Biochemist: Which surface of the target does this nanobody cover? The target is a DUF306 domain-containing protein from Roseobacteraceae.

Its sequence: MRGLILAGLLSALVPGAWAGMTLHPENARWVLQSMGGASVDFDASLDLTTPGTVNGKAPCNSFGGKVEGAWPDLSFGPLRMTRRACPELAQEHAFVMALQQVTQAELRDDQLVLRDAAGGELVFSPAP

The starting nanobody: QVQLQESGGGLVQAGGSLTLSCAVSGLTVSTYDMGWFRQAPGKEREFVAAINGSDGSTYYTDSVKGRFTISRDNAKNTVFLQMNSLKPEDTAVYYCAAQSPTTYPGELYEPFVDYWGQGTQVTVSS

This is the structural model for those sequences.
């Protein structure tokens, strides 16, 4: 039944009409595309399929924490992370630091946009 | 190639005891956070017990505290779960799990688990 998401629920994901409800409407996984207006050349992702919880993959490590606040004014609590080293650790640090500054969320043309107080953006596309 | 191979499951009466073993190859148990999850029919898989690689500290879900003990034998690269005072609600498939160490010690967190065993059935009858 994985391919038969209720049509009404998919309609309920129309942007703007459902603000404040869902970073996790069902199977809402996100792949990082850009940070600070520049395309990224590393892999990172968010898994928001569990309400109130953020999980994800940074280039070297997995991370997890709580979602605090409510749409569109949300932030992430302290992140617990694995401690593997890999060549992209500097890019990972930048990504994780940017995540921890997020204060706002928006759905823009099927992309998730997370924004800090200074207007810096993380832009994600839906995971395949 | 990492393998986690559970053994020691079976049928036991309530109040009885079992020891589960997880024989590990392809990684060193003392450098990973090792532990057990369980899944009862129709339920989500839940954390049971962990032994953290760096300091050997142990963590348990509340429903098993005082009854279950996790330990490891580094020379045999094996993790154990001693289960005492078993109850029917302990009936589940038990999975060995290996997780990379985290920023602070604690229970295993399923999204962080790198490797799983195939599971071993524990059935506790009344």
């Amino acid at each position: 039944m994985r391919g038969l998401i209720l049509a009404g629920l998919l309609s309920a994901l129309v942007p703007g009409a459902w603000a404040g409800m869902t970073l996790h409407p069902e199977n809402a996984r996100w792949v990082l595309q850009s940070m600070g207006g520049a395309s990224v050349d590393f892999d990172a992702s968010l898994d928001l399929t569990t309400p109130g919880t953020v999980n994800g993959k940074a280039p070297c490590n997995s991370f997890g924490g709580k979602v605090e606040g409510a749409w569109p004014d949300l932030s992430f609590g302290p992140l617990r992370m694995t401690r593997r080293a890999c060549p992209e650790l500097a890019q990972e640090h930048a990504f994780v630091m940017a995540l921890q500054q997020v204060t706002q969320a928006e759905l823009r043309d099927d992309q998730l946009v997370l924004r800090d107080a200074a207007g810096g953006e993380l832009v994600f596309s839906p995971a395949p | 190639q990492v393998q986690l191979q559970e053994s020691g499951g079976g049928l036991v009466q309530a109040g009885g005891s079992l020891t589960l073993s997880c024989a590990v190859s392809g990684l060193t148990v003392s450098t990973y956070d090792m532990g057990w999850f369980r899944q009862a029919p129709g339920k989500e898989r839940e954390f049971v017990a962990a032994i953290n690689g760096s300091d050997g500290s142990t963590y348990y879900t509340d429903s098993v505290k005082g009854r279950f003990t996790i330990s490891r034998d580094n020379a045999k690269n094996t993790v154990f779960l001693q289960m005492n005072s078993l109850k029917p609600e302990d009936t589940a498939v038990y999975y060995c799990a290996a997780q990379s160490p985290t920023t602070y010690p604690g229970e295993l967190y399923e999204p962080f688990v790198d490797y799983w065993g195939q599971g071993t059935q524990v059935t506790v009858s009344s």

Structural biologist: It covers a patch of strands and an arginine-rich loop. All the structures and binding effects here are computed, and would need experiments to confirm them.

With each chain numbered sequentially, the binder residues we discuss lie at 99 to 114, in CDR3; lower numbers are the target's. Binder residues 100 to 104 follow the target loop from R80 to R84, Y109 and P111 meet N55, F112 spans strand and loop, and D114 forms a salt bridge with R84.

Biochemist: The first trial is T102→W. Is that variant predicted to bind more strongly?

Structural biologist: No, more weakly. The threonine hydrogen-bonds to target R80 and rests against R80, M81 and T82. Tryptophan may be too bulky there, though the variant has no reliable pose to show it.

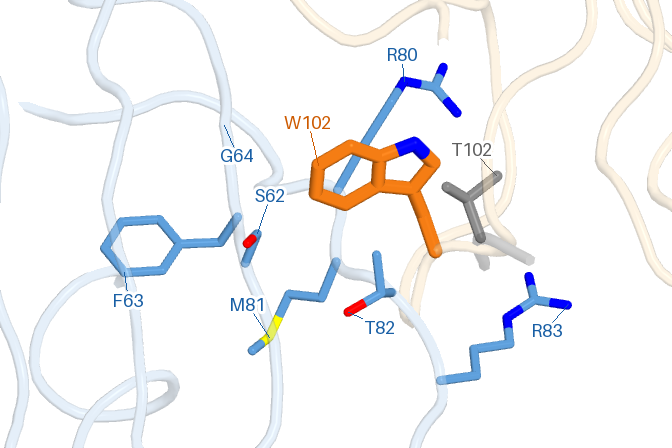
T102→W near target R80 to R83, with the old side chain gray, the new one orange and target residues blue. Each close-up shows one of several predicted models, with close polar atoms joined by dashes; the discussion ignores those that don't recur across predictions.

Biochemist: Does S100→D bind less well than the current lead, still the starting design?

Structural biologist: Yes, far less well, by prediction. Serine touches target T82 and hydrogen-bonds to R84. An acid beside arginine sounds attractive, but the variant cannot be placed confidently, so the loss is unexplained.

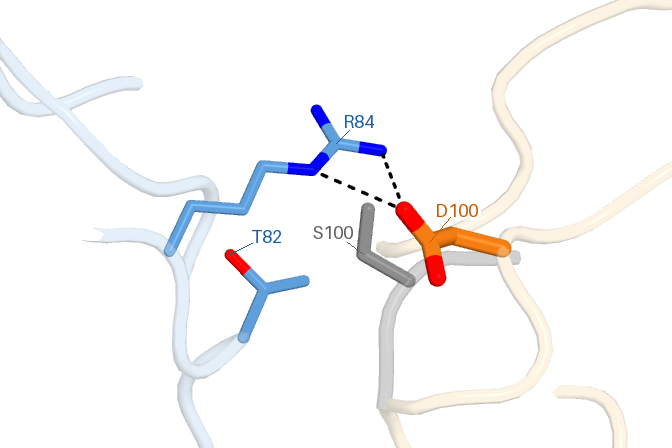
S100→D beside target T82 and R84.

Biochemist: Does F112→L disrupt association?

Structural biologist: Yes, predicted association weakens. The phenylalanine lies across target S62, F63, G64, R80 and T82. The new pose is uncertain, but leucine, though hydrophobic, probably cannot cover that surface as a flat ring does.

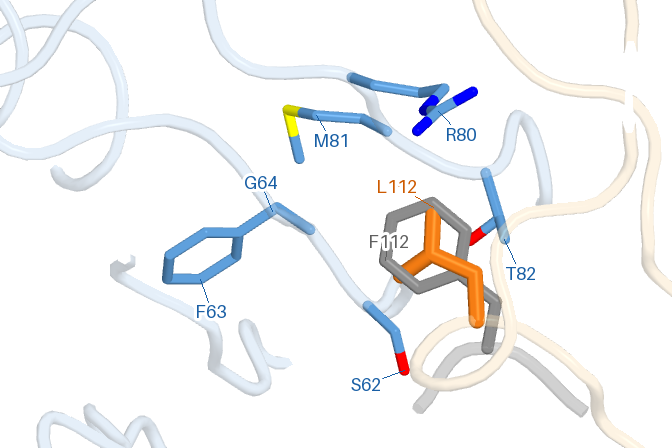
F112→L with target S62 to G64 and R80 to T82.

Biochemist: Is Y104→W predicted to bind more strongly?

Structural biologist: Yes, it appears to, and it becomes the current lead. Tyrosine touches only target R80. Tryptophan also reaches P78 and L79, and its backbone hydrogen-bonds to R80. The larger ring plausibly buries more nonpolar surface.

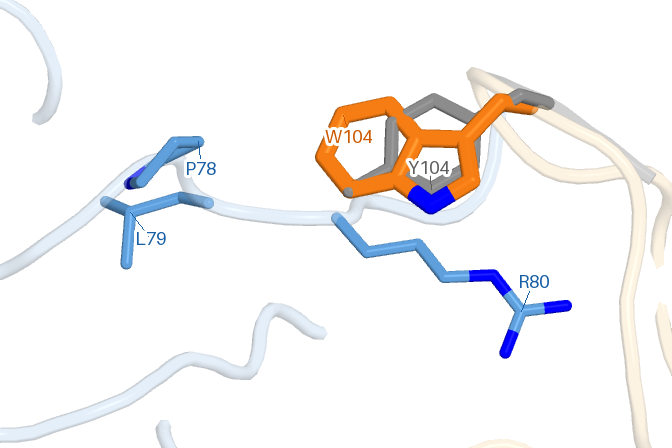
Y104→W beside target P78, L79 and R80.

Biochemist: With W104 kept, does T103→W bind less well?

Structural biologist: Yes, modelled binding falls. Threonine holds target M81 through packing and hydrogen bonds, including a backbone pairing. Tryptophan leans on R83 instead, and binder T102 loses its hold on R80 and M81. Despite new packing by binder P101 and F112, the bulk seems to unsettle the paired loops.

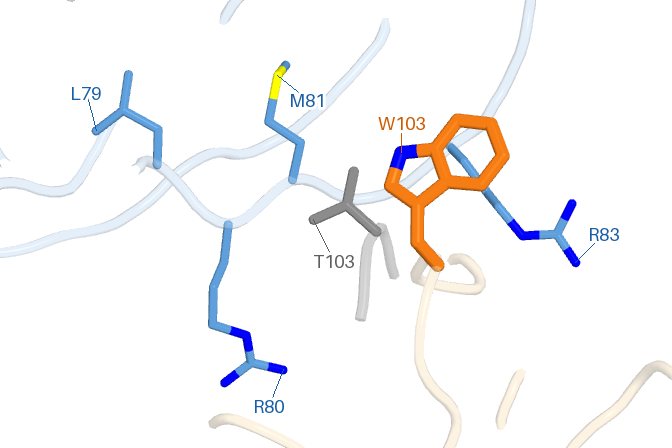
T103→W with target L79, R80, M81 and R83.

Biochemist: Do T103→D, P111→L and F112→E together disrupt association?

Structural biologist: Yes, severely in the prediction, leaving no trustworthy pose. In the current lead, T103 pairs with target M81, P111 only grazes the strands, and F112 packs broadly. Trading that ring for a charge is a likely cost, but the edits cannot be separated.

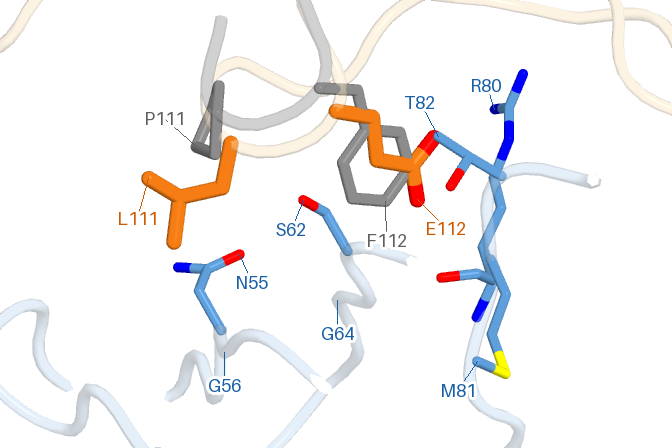
F112→E and P111→L near target N55, S62, G64 and R80.

Biochemist: Is S100→Y expected to strengthen binding?

Structural biologist: No, it appears to weaken it. Tyrosine lies along target T82, R83 and R84, and binder F112 gains M81, but serine's hydrogen bond to R84 goes. The added packing apparently fails to compensate.

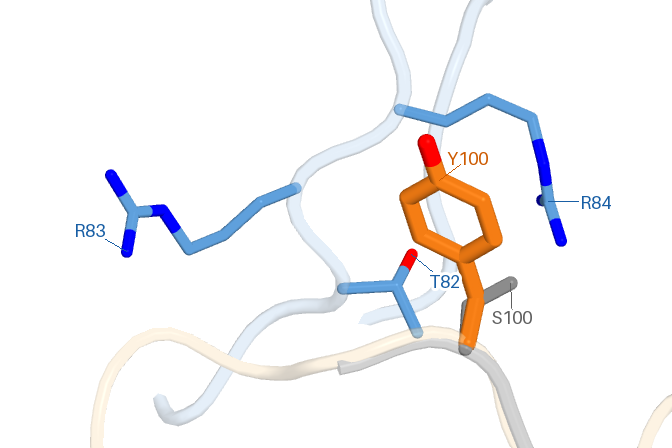
S100→Y beside target T82, R83 and R84.

Biochemist: Does T102→Q bind less well than the current lead?

Structural biologist: Yes, that is the prediction. Glutamine gives up threonine's hydrogen bond to target R80 and only brushes the loop. Binder T103 and W104 lose contacts too, although Y109 and F112 gain some. Being polar seems insufficient here.

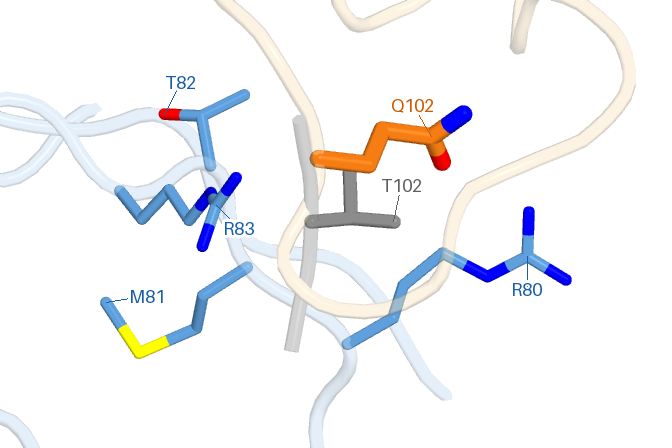
T102→Q with target R80 to R83.

Biochemist: Does F112→G disrupt association?

Structural biologist: Yes, computed association drops sharply, with no dependable placement. Glycine removes the ring bridging the target's strand and loop, and makes the backbone more flexible. Together with leucine's milder loss, that suggests side-chain coverage matters.

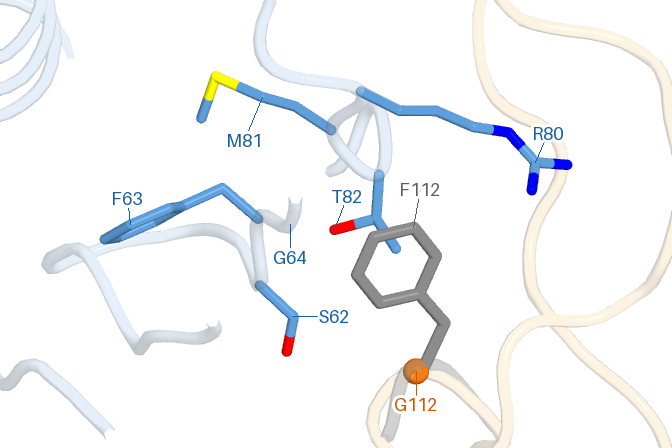
F112→G laid onto the earlier design's pose, with target S62 to G64 and R80 to T82.

Biochemist: Is the variant with Q99→V, T102→D and Y109→W predicted to bind more strongly?

Structural biologist: No, far more weakly. Beforehand, Q99 scarcely reaches target R80, T102 hydrogen-bonds to it, and Y109 hydrogen-bonds to N55. Either bond could be at risk, but the new geometry is unresolved and no single edit can be blamed.

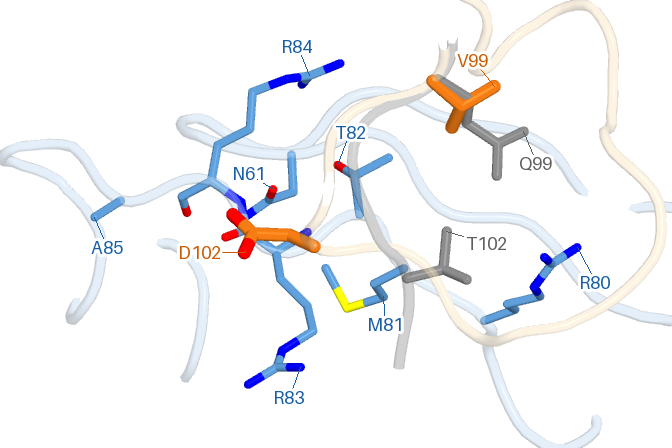
T102→D and Q99→V laid onto the earlier design's pose, near target R80 to R84.

Biochemist: Does the variant with S100→Y, T102→E and D114→E bind less well?

Structural biologist: No, it is predicted to bind better, and all three edits join W104 in the current lead. E102 replaces the hydrogen bond to target R80 with a salt bridge, E114 keeps the bridge to R84, and Y100 rests on R83 and R84 without serine's hydrogen bond. Binder Y109 and F112 gain packing, while T103 loosens on M81 and W104 leaves P78.

Since S100→Y alone is unfavorable, its companions probably supply or enable the gain. The new salt bridge is a plausible cause, but no trial isolates it.

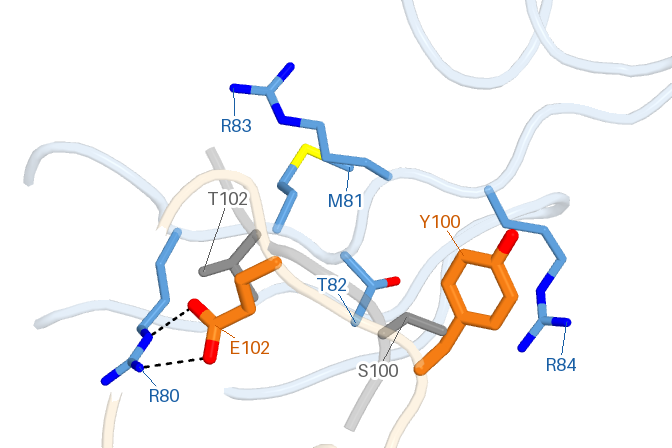
T102→E and S100→Y beside target R80 to R84.

Biochemist: Do E102→D, T103→R and P111→Q disrupt association?

Structural biologist: Yes, modelled association is much poorer, and no clear pose emerges. Shorter aspartate might miss glutamate's bridge to target R80, arginine brings positive charge where T103 touches R83, and glutamine replaces a rigid proline against N55. Any of these could contribute.

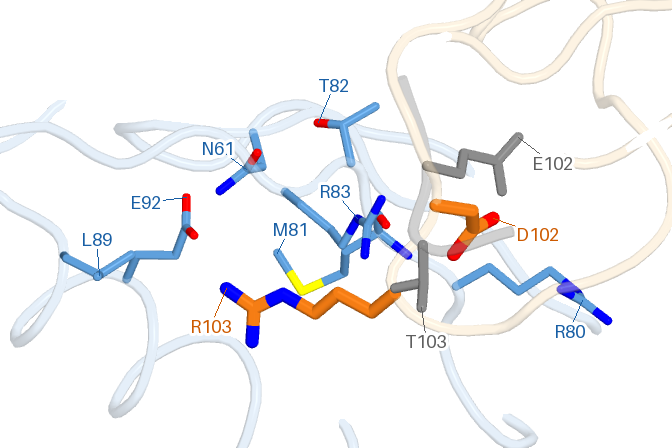
E102→D and T103→R near target R80 to R83.

Biochemist: Is Y100→N predicted to bind more strongly?

Structural biologist: No, it appears far weaker. Tyrosine's ring lies against target R83 and R84, and arginines pack well on aromatic faces. Asparagine presumably cannot replace that surface, though its own contacts are uncertain.

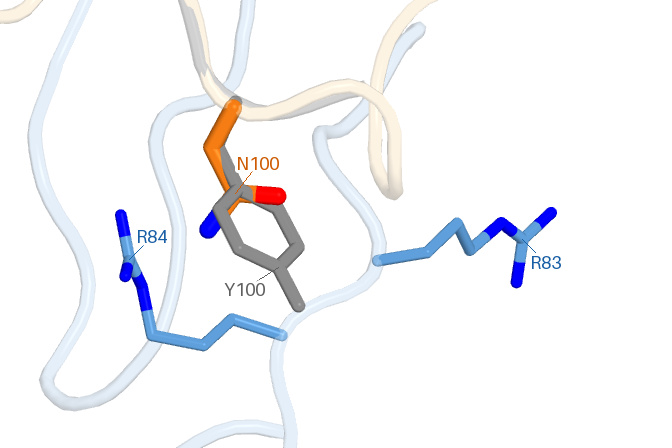
Y100→N laid onto the earlier design's pose, beside target R83 and R84.

Biochemist: Does Y100→W bind less well than the current lead?

Structural biologist: No, computed binding improves, and the edit is kept. Tryptophan retains target R83 and R84, adds T82, and hydrogen-bonds to R83's backbone. Its broader ring and indole NH seem to suit this stretch.

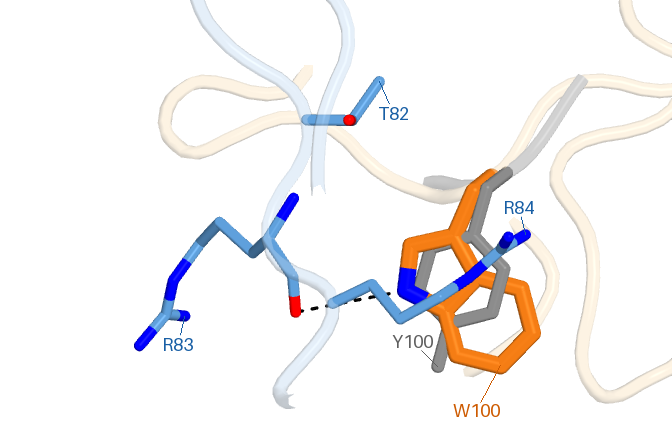
Y100→W with target T82, R83 and R84.

Biochemist: Does Y109→E disrupt association?

Structural biologist: Yes, the predicted loss is large. Tyrosine hydrogen-bonds to target N55 and packs against N55 and R80. The variant has no convincing pose, but a negative charge near R80 appears no substitute for the ring and its hydroxyl.

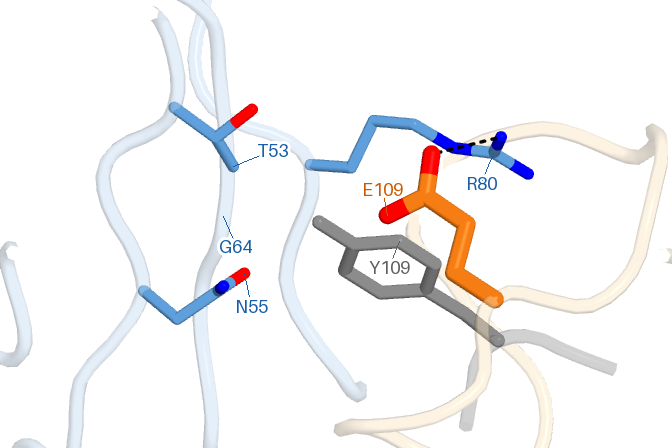
Y109→E with target T53, N55, G64 and R80.

Biochemist: Which design is best overall?

Structural biologist: The one carrying S100→W, T102→E, Y104→W and D114→E. It is predicted to bind far better than the start, with moderate confidence in its interface.

Its sequence: QVQLQESGGGLVQAGGSLTLSCAVSGLTVSTYDMGWFRQAPGKEREFVAAINGSDGSTYYTDSVKGRFTISRDNAKNTVFLQMNSLKPEDTAVYYCAAQWPETWPGELYEPFVEYWGQGTQVTVSS

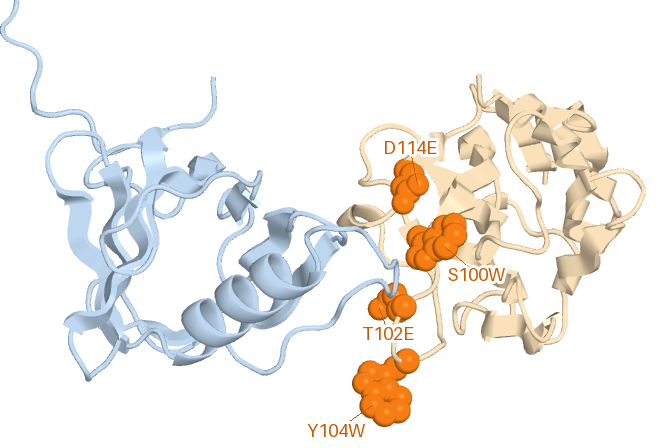
The final complex, with the target pale blue, the binder pale orange and side chains that differ from the start as orange spheres.

Biochemist: So what does this target want from a binder?

Structural biologist: The predictions favor a CDR3 that meets the target's arginine-rich loop with aromatic rings and well-placed acids. That means tryptophan at 100 against T82 to R84, tyrosine at 109 on N55, and phenylalanine at 112 across strand and loop. Glutamates at 102 and 114 pair with R80 and R84, though their benefit is seen only in a combined trial. Binder P101 and T103 pair backbone to backbone with R83 and M81, and P111 rests on N55. Tryptophan is also favored at 104, although it is not among the final model's main contacts.

They disfavor shrinking F112, tryptophan at 102 or 103, glutamine at 102, and asparagine at 100. Avoid adding acids merely because arginines are near: at 100 and 109, they sharply weaken predicted binding.